The target was a gamma-glutamylcyclotransferase family protein from Alcanivoracaceae. Its site combined helical surface with neighbouring loops, offering aromatic and aliphatic side chains, exposed backbone and an acidic patch.

Target sequence: MAFHRVFVYGTLLAGEANHHWLRGAPCLGAWRTPACYRLFSLGAYPVLVPGGRYAVEGEMYRVDEAGLALLDRLEDYPVDYLRRQLRTPFGPAWVYYQKQPPQGGRLLPHGNWRRVRARPTVGEPQ

Starting design, a 92-residue minibinder: MNERLRKLIKKEAEKLLKFLENIEVDEELREEYSGEGSGGELYELYKRLWEAFRRISKLIAESGDEEANELNMKLWKAIRRYVREKREEAEQ

This is the structural model for those sequences.
Amino acid sequence: MAFHRVFVYGTLLAGEANHHWLRGAPCLGAWRTPACYRLFSLGAYPVLVPGGRYAVEGEMYRVDEAGLALLDRLEDYPVDYLRRQLRTPFGPAWVYYQKQPPQGGRLLPHGNWRRVRARPTVGEPQ
Amino acid sequence: MNERLRKLIKKEAEKLLKFLENIEVDEELREEYSGEGSGGELYELYKRLWEAFRRISKLIAESGDEEANELNMKLWKAIRRYVREKREEAEQ
């Protein structure tokens, strides 16, 4: 019965490979965070890390408890990703993040996953 | 989505998952795809696997089949695990 807001910035974005896991949840709108984050690409997916001086582009969705639980499964919370509440113009919202920059991650100063076009970097030579 | 298409999608997804798991544990298979003195062949393999996953993921989503969607989640998690493990190996 409770509803949650979730800010997404990667493979859950509209048009991205994992968007369907939102199961048709309503999009509340696009949003760009304050410039206090870093977004890293691992090729196949991004990782948001708090801290730094960059804004992150994304979308806000409204999910029910089952929807949040499904996203927790997808993100492997709390083992792989953590989540925290952000203050947003839509109200408090969850975001999935990691505490530290991922090893081998490439910083995306523009904070926009769609611009990068998901490109795998795993197994790259050299 | 008709039953024949659903079964085909699930069969292809299972083949991809098994292939990813076998690369992790099968030395001969890893060597075959590593290529001669070039990580470029292995990189191209992962790029093709990733693209195939995206196409299968889209088809599975369109199917609405719960078993197919569970397989899709397993595939995604396997890809993420593989990416993480390869980066950790590069650190050593």
């Amino acid at each position: 019965m409770a509803f949650h807001r979730v800010f997404v910035y990667g493979t859950l974005l509209a048009g991205e490979a994992n968007h369907h896991w939102l199961r048709g949840a309503p999009c509340l709108g696009a949003w760009r965070t304050p410039a206090c984050y870093r977004l890293f690409s691992l090729g196949a997916y991004p990782v948001l890390v708090p801290g730094g001086r960059y804004a992150v582009e994304g979308e806000m969705y409204r999910v029910d408890e089952a929807g949040l639980a499904l996203l927790d499964r997808l993100e492997d919370y709390p083992v792989d990703y953590l989540r925290r509440q952000l203050r947003t113009p839509f109200g408090p919202a969850w975001v999935y993040y990691q505490k530290q920059p991922p090893q081998g991650g490439r910083l995306l100063p523009h904070g926009n996953w769609r611009r990068v076009r998901a490109r795998p970097t795993v197994g790259e030579p050299q | 989505m008709n039953e024949r298409l659903r079964k085909l999608i699930k069969k292809e997804a299972e083949k991809l998952l098994k292939f990813l798991e076998n690369i992790e544990v099968d030395e001969e298979l890893r060597e075959e795809y590593s290529g001669e003195g070039s990580g470029g062949e292995l990189y191209e393999l992962y790029k093709r696997l990733w693209e195939a996953f995206r196409r299968i993921s889209k088809l599975i989503a369109e199917s609405g089949d719960e078993e197919a969607n569970e397989l899709n989640m397993k595939l995604w998690k396997a890809i993420r695990r593989y990416v993480r493990e390869k980066r950790e190996e590069a650190e050593q």

All structures and outcomes were computed rather than measured, with each effect judged by comparing the scores of predicted interfaces.

The starting design, which was the first template, met the target through helices 3 and 4. On helix 4, binder Met73 lay against target Trp21, Arg73 and Leu74, and binder Trp76 against target Thr11, Asn18, Tyr45 and Leu74. Binder Arg80 paired with target Glu75 and Asp80. On helix 3, binder Trp50 rested on target Ala44, and binder Ser57 hydrogen-bonded to the backbone of target Ala17.

The first variant, E70D with R84F, was predicted to bind much more weakly. Both helix 4 positions had formed salt bridges, binder Glu70 with target Arg73 and binder Arg84 with target Asp80. Aspartate keeps the charge but shortens the reach, while phenylalanine cannot form an ion pair. Disruption of either bridge was a plausible cause, but the variant could not be placed reliably on the target, so its contacts were unknown. The template stayed as it was.

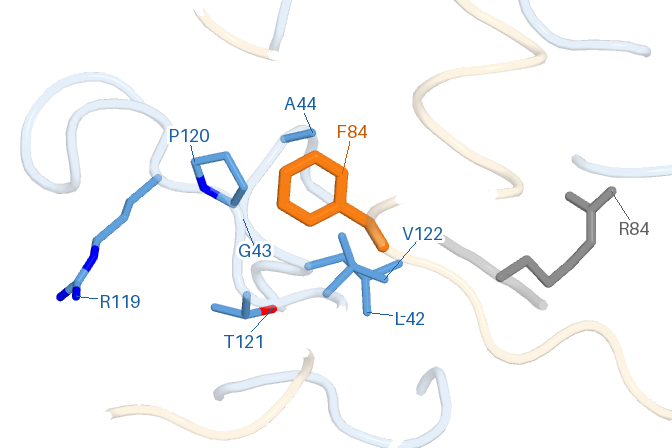
R84F, with the variant laid onto the earlier design's pose, showing the old side chain in gray, the new one in orange, and target Leu42 to Ala44 and Arg119 to Val122 in blue. Dashes in these pictures mark polar contacts in a single prediction; a bond that most other predictions lack is treated as absent in the text.

E36R with M73F gave a large predicted gain and became the template. Binder position 36, in a loop, made no lasting target contact with either side chain. On helix 4, Phe73 kept the methionine's contacts with target Trp21, Arg73 and Leu74 and also reached Leu70. Elsewhere, binder Trp50 and Arg54 gained packing against target Ala17, while binder Lys77 lost its hydrogen bond to the backbone of target Arg73. A broad, rigid ring probably filled the hydrophobic patch better than methionine, although the two changes were not tested separately.

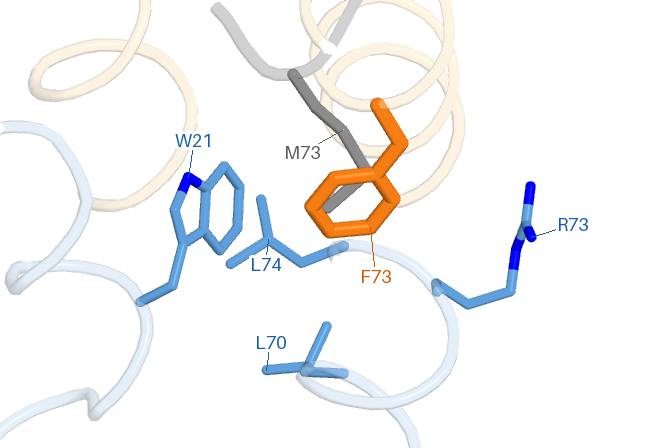
M73F beside target Trp21, Leu70, Arg73 and Leu74.

With S38P and A52E, predicted affinity decreased sharply, and neither change was kept. Binder position 38 lay in a loop and position 52 in helix 3, and neither engaged the target consistently before or after. Binder Tyr46 even gained packing against target Gly43 and Ala44, so the contacts did not explain the loss. Proline's restricted backbone or the larger, charged glutamate may have disturbed the binder's own fold.

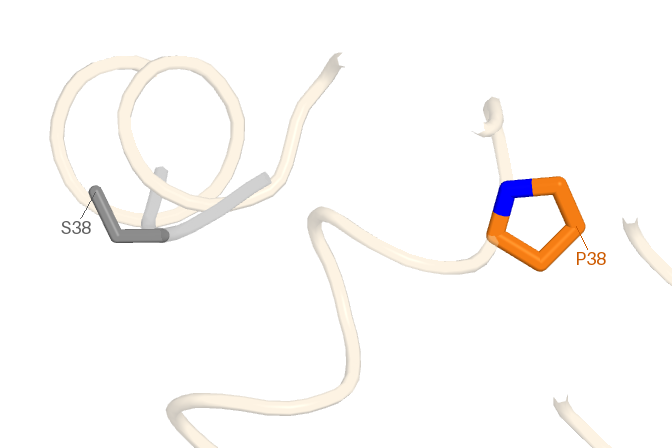
S38P, with the old binder laid onto the new pose and no target residue near enough to draw.

The variant carrying R54Y and E91S was far inferior by the score and was set aside. On helix 3, Tyr54 lay against target Ala17 as the arginine had. At the end of helix 4, the short Ser91 gave up the glutamate's contact with target Gly104. The binder also shifted, with its Ala61 meeting target His20 and its Lys58 leaving that residue. The loss could not be assigned to either change.

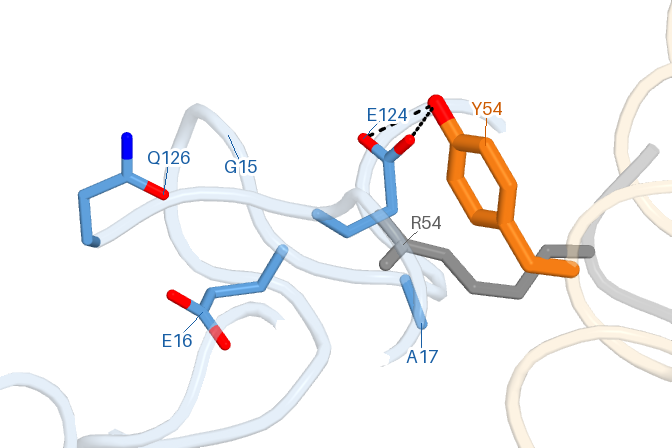
R54Y with target Gly15, Glu16, Ala17, Glu124 and Gln126.

K58E with K77F was expected to be a much weaker binder and was not carried forward. In the template, binder Lys58 on helix 3 leaned on target His20, and binder Lys77 on helix 4 formed a salt bridge with target Asp76. The variant had no trustworthy docked arrangement. Phenylalanine could not have kept that bridge, but the charge reversal at position 58 may also have contributed.

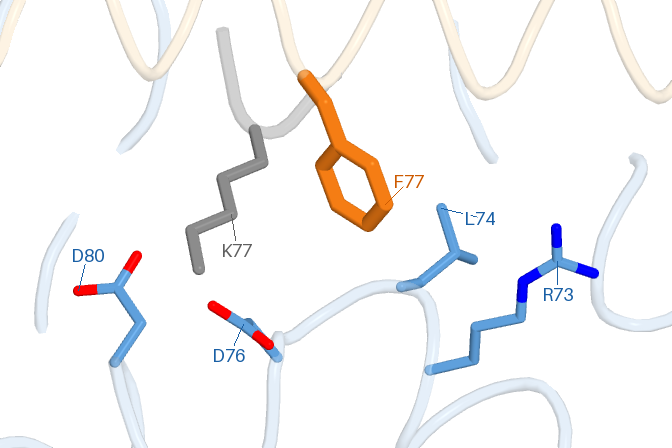
K77F with target Arg73, Leu74, Asp76 and Asp80.

K47L alone left predicted affinity about the same. Binder Lys47, on helix 3, had no persistent target partner, and leucine only grazed target Pro120, which binder Trp50 now also touched. So marginal a hydrophobic contact apparently added little, and the template kept its lysine.

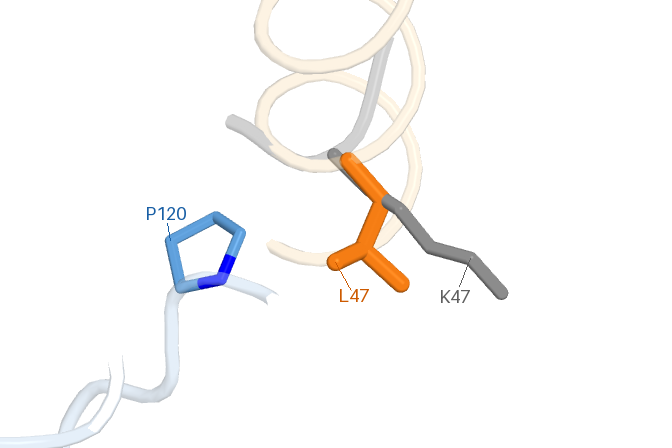
K47L next to target Pro120.

The single change K77R brought a large predicted loss and was dropped. Arginine preserved the positive charge with which binder Lys77 had paired with target Asp76, yet no reliable pose emerged. Charge alone was therefore not enough at this helix 4 position. The bulkier guanidinium group may have fitted poorly, though there were no dependable contacts to confirm this.

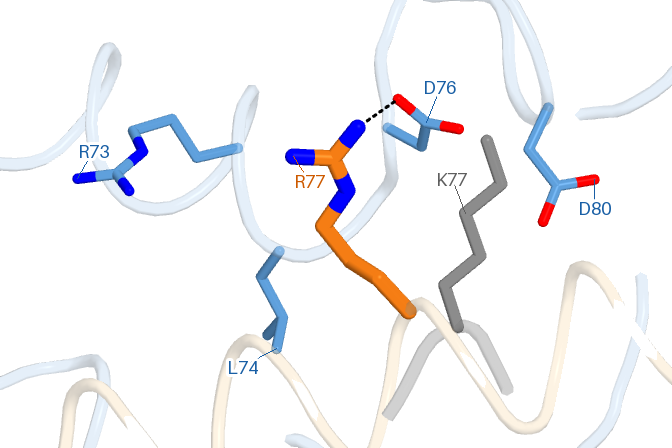
K77R with target Arg73, Leu74, Asp76 and Asp80.

W50Y was predicted to bind more tightly and became the template. Binder Trp50, on helix 3, had touched target Ala17 and Pro125. In a shifted pose, Tyr50 nestled among target Thr11, Ala17, Ala44 and Trp113, hydrogen-bonding to Glu16 and to the backbone of Ala17. The smaller ring with its hydroxyl seemed to suit a recess that offered both packing and polar partners. Binder Glu41 also gained a salt bridge with target Arg106, and binder Tyr43 a hydrogen bond with target Ser41, while binder Ser57 and Ile60 lost contact with target Trp21. The gain belonged to this one change, though some of it may have come through the repositioning.

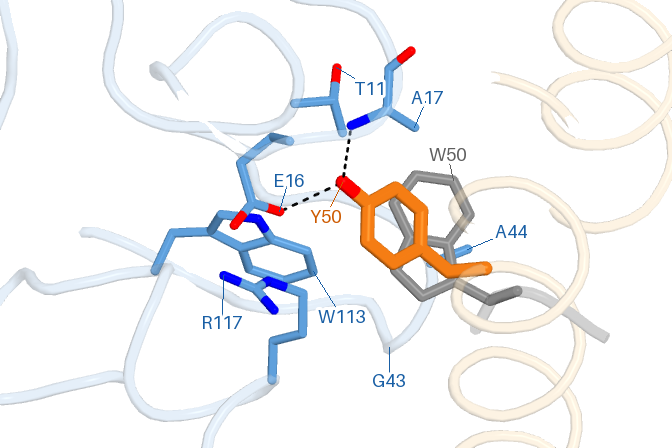
W50Y, with the old binder laid onto the new pose, among target Thr11, Glu16, Ala17, Ala44, Trp113 and Arg117.

Predicted affinity increased with Y46F and I60V, and both helix 3 changes entered the template. Phe46 covered target Leu42, Gly43 and Ala44 just as the tyrosine had, so that packing did not need the hydroxyl. Binder position 60 had no stable target contact as either isoleucine or valine, and binder Ser57 lost a hydrogen bond to target His20. The contacts gave no clear reason for the gain. A less polar ring may have suited this target loop, or valine may have altered packing within the binder.

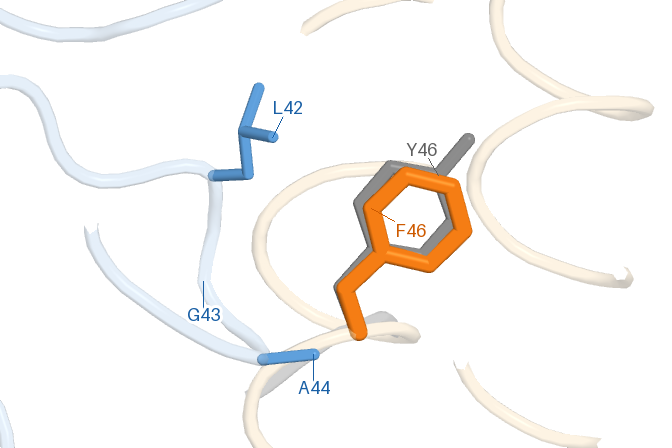
Y46F against target Leu42, Gly43 and Ala44.

S34A with G37D was about level with the template by the score and was not adopted. Both positions sat in a binder loop and had no steady hold on the target in either form. This was consistent with a loop that could lose a hydroxyl and gain a charge at these positions without affecting the interface.

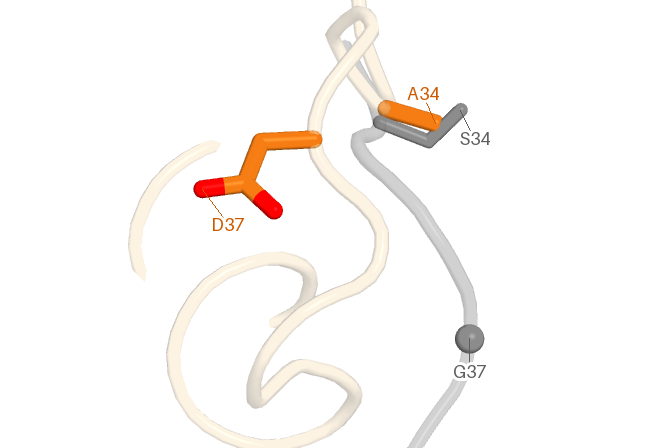
S34A and G37D, with no target residue close enough to be drawn.

The pairing of S57N and K77Q was predicted to bind more weakly and was discarded. On helix 3, Asn57 still touched target Ala17 but lost the serine's hydrogen bond to its backbone. On helix 4, Lys77 by now only brushed target Arg73, and glutamine gained a hydrogen bond to the backbone of target Leu74. The bond between binder Asn72 and target His20 also disappeared. Serine's short reach may have matched the target backbone better, but the glutamine could have shared responsibility.

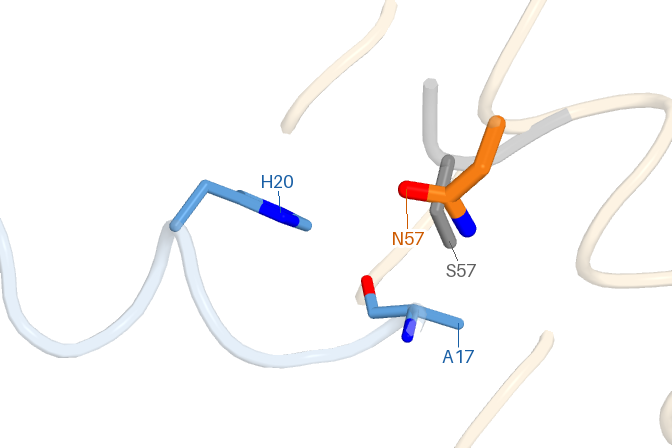
S57N near target Ala17 and His20.

Y50E with I79W produced a predicted loss, leaving the template unchanged. Glu50 gave up the tyrosine's network around target Glu16, Ala17 and Trp113, instead touching Gly43 and bonding to the backbone of Ala44. On helix 4, Ile79 had scarcely reached target Ala44, whereas Trp79 lay against target Tyr45. The pose moved, and binder Tyr43 lost its contacts with target Ser41 and Leu42. Placing an acid where the ring had bonded to acidic target Glu16 seemed the likelier cause, although the bulky tryptophan could also have displaced the binder.

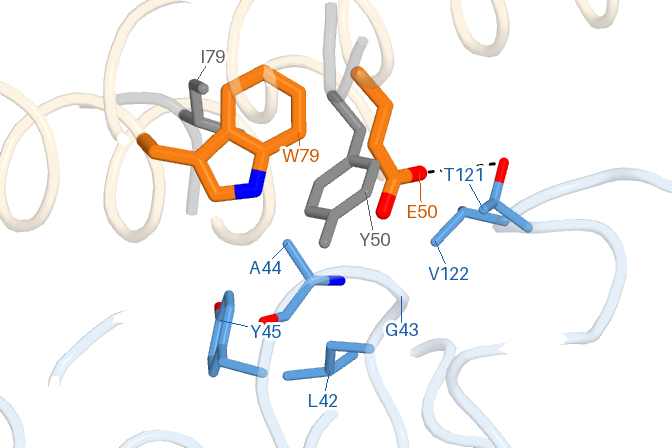
Y50E and I79W, with the old binder laid onto the new pose, beside target Leu42 to Tyr45, Thr121 and Val122.

R87L with Q92R made no appreciable difference to predicted affinity and was not retained. Binder Arg87, on helix 4, had rested on target Leu42 and hydrogen-bonded to the backbone of Gln103. Leucine only skimmed those residues and target Gly104. The binder's terminal position 92 had no regular partner either way. The hydrogen bond from Arg87 thus appeared dispensable, perhaps because water could replace it at the edge of the site.

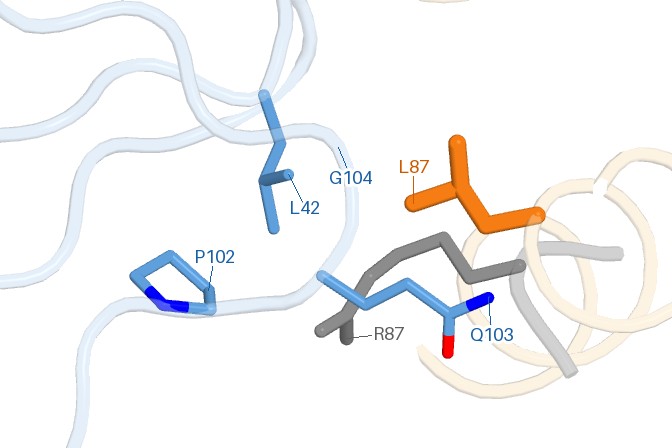
R87L with target Leu42, Pro102, Gln103 and Gly104.

Combining F73G and R80L on helix 4 decreased predicted affinity greatly, and the variant was rejected. No credible pose was obtained. Glycine removed the ring that had lain on target Trp21, Arg73 and Leu74, and it also tends to destabilize helices. Leucine could not reproduce the salt bridges from binder Arg80 to target Glu75 and Asp80, or its hydrogen bonds to the target backbone at Leu74 and Glu75. This variant alone could not show which change mattered more.

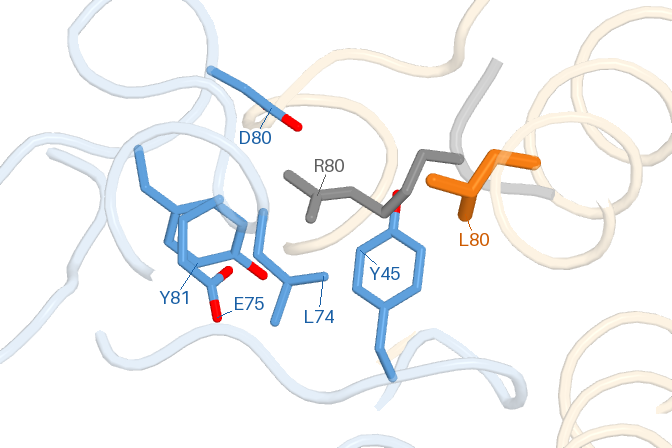
R80L, with the variant laid onto the earlier design's pose, among target Tyr45, Leu74, Glu75, Asp80 and Tyr81.

K47Q with R87L was expected to bind about as well as the template, which stayed in place. On helix 3, Gln47 touched target Gly43 as the lysine did in this pose, suggesting that the contact needed no charge. Binder Leu87 again made only glancing contact with target Leu42, Gln103 and Gly104, supporting the view that arginine was optional there.

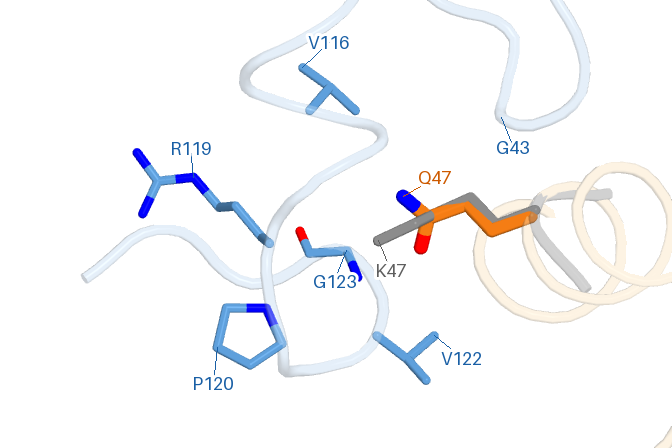
K47Q with target Gly43, Val116, Arg119, Pro120, Val122 and Gly123.

K47S with R80V gave neither a predicted gain nor a loss and was not taken forward. Binder Ser47 kept the contact with target Gly43. Binder Val80 retained packing against target Tyr45 but lost the arginine's salt bridges and hydrogen bonds, while binder Lys77 picked up a bond to the backbone of target Leu74. The elaborate network around binder Arg80 was apparently worth less than it looked, or was compensated for. By inference, F73G was the likelier source of the loss seen earlier with R80L, although valine and leucine need not behave alike.

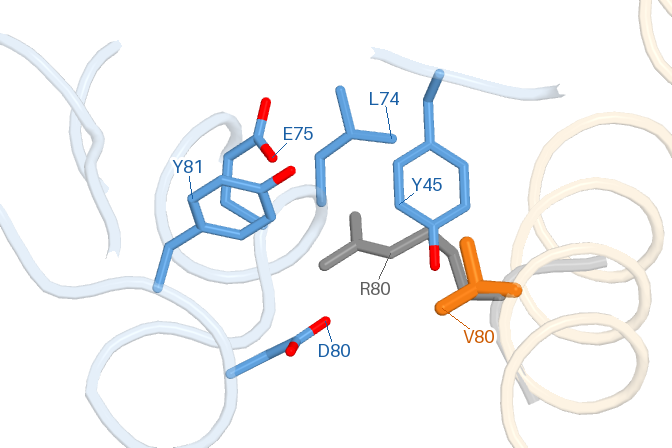
R80V among target Tyr45, Leu74, Glu75, Asp80 and Tyr81.

F53L with E91D was inferior by the score and was not kept. Leu53, on helix 3, still touched target Ala17, and Asp91, on helix 4, still touched target Gln103. Binder Asn69 even gained packing against target Trp21, and binder Trp76 a hydrogen bond to the backbone of target Leu74. These contacts did not account for the result, though both new side chains were smaller and may have packed less fully.

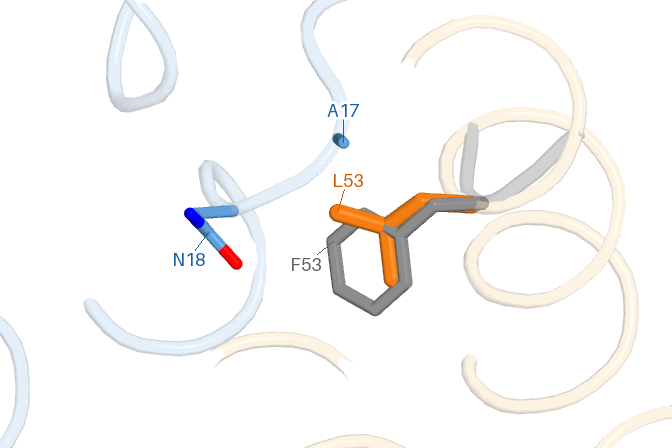
F53L beside target Ala17 and Asn18.

The best design overall carried E36R, Y46F, W50Y, I60V and M73F. It was predicted to bind much more tightly than the starting design, and its interface was modelled with confidence.

Final sequence: MNERLRKLIKKEAEKLLKFLENIEVDEELREEYSGRGSGGELYELFKRLYEAFRRISKLVAESGDEEANELNFKLWKAIRRYVREKREEAEQ

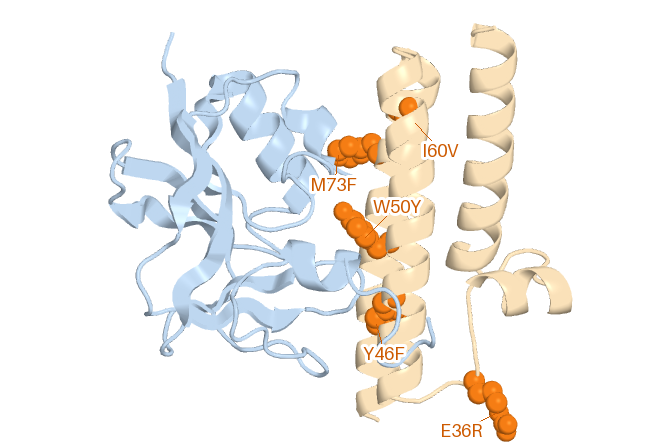
The whole final complex, with the target in pale blue, the binder in pale orange and the side chains that differ from the start as orange spheres.

Taken together, the predictions favored a binder with an aromatic face across helices 3 and 4. The clearest preference was for tyrosine at binder position 50, packing among target Thr11, Ala17, Ala44 and Trp113 while hydrogen-bonding to Glu16. Binder Phe73 on the target's Trp21 and Leu74 patch, and binder Phe46 on its Leu42 to Ala44 loop, were also favored, although each arrived with a second change. Binder Trp76 and Tyr43 made broad contacts but were never varied. Around target Ala17, the predictions supported keeping the binder's small hydrogen-bonding Ser57, aromatic Phe53 and long Arg54, on the evidence of paired changes only.

Charged positions differed in their demands. Binder position 47 accepted leucine, glutamine or serine, position 87 accepted leucine, and position 80 accepted a valine that still met target Tyr45. Binder Lys77 was best left alone, since every variant that replaced it lost predicted affinity, even with arginine. The predictions also argued against stripping the ring from binder position 50 or 73 and, less certainly, against shortening Glu91, disturbing the salt bridges of Glu70 and Arg84, or making changes away from the interface that might strain the binder's fold.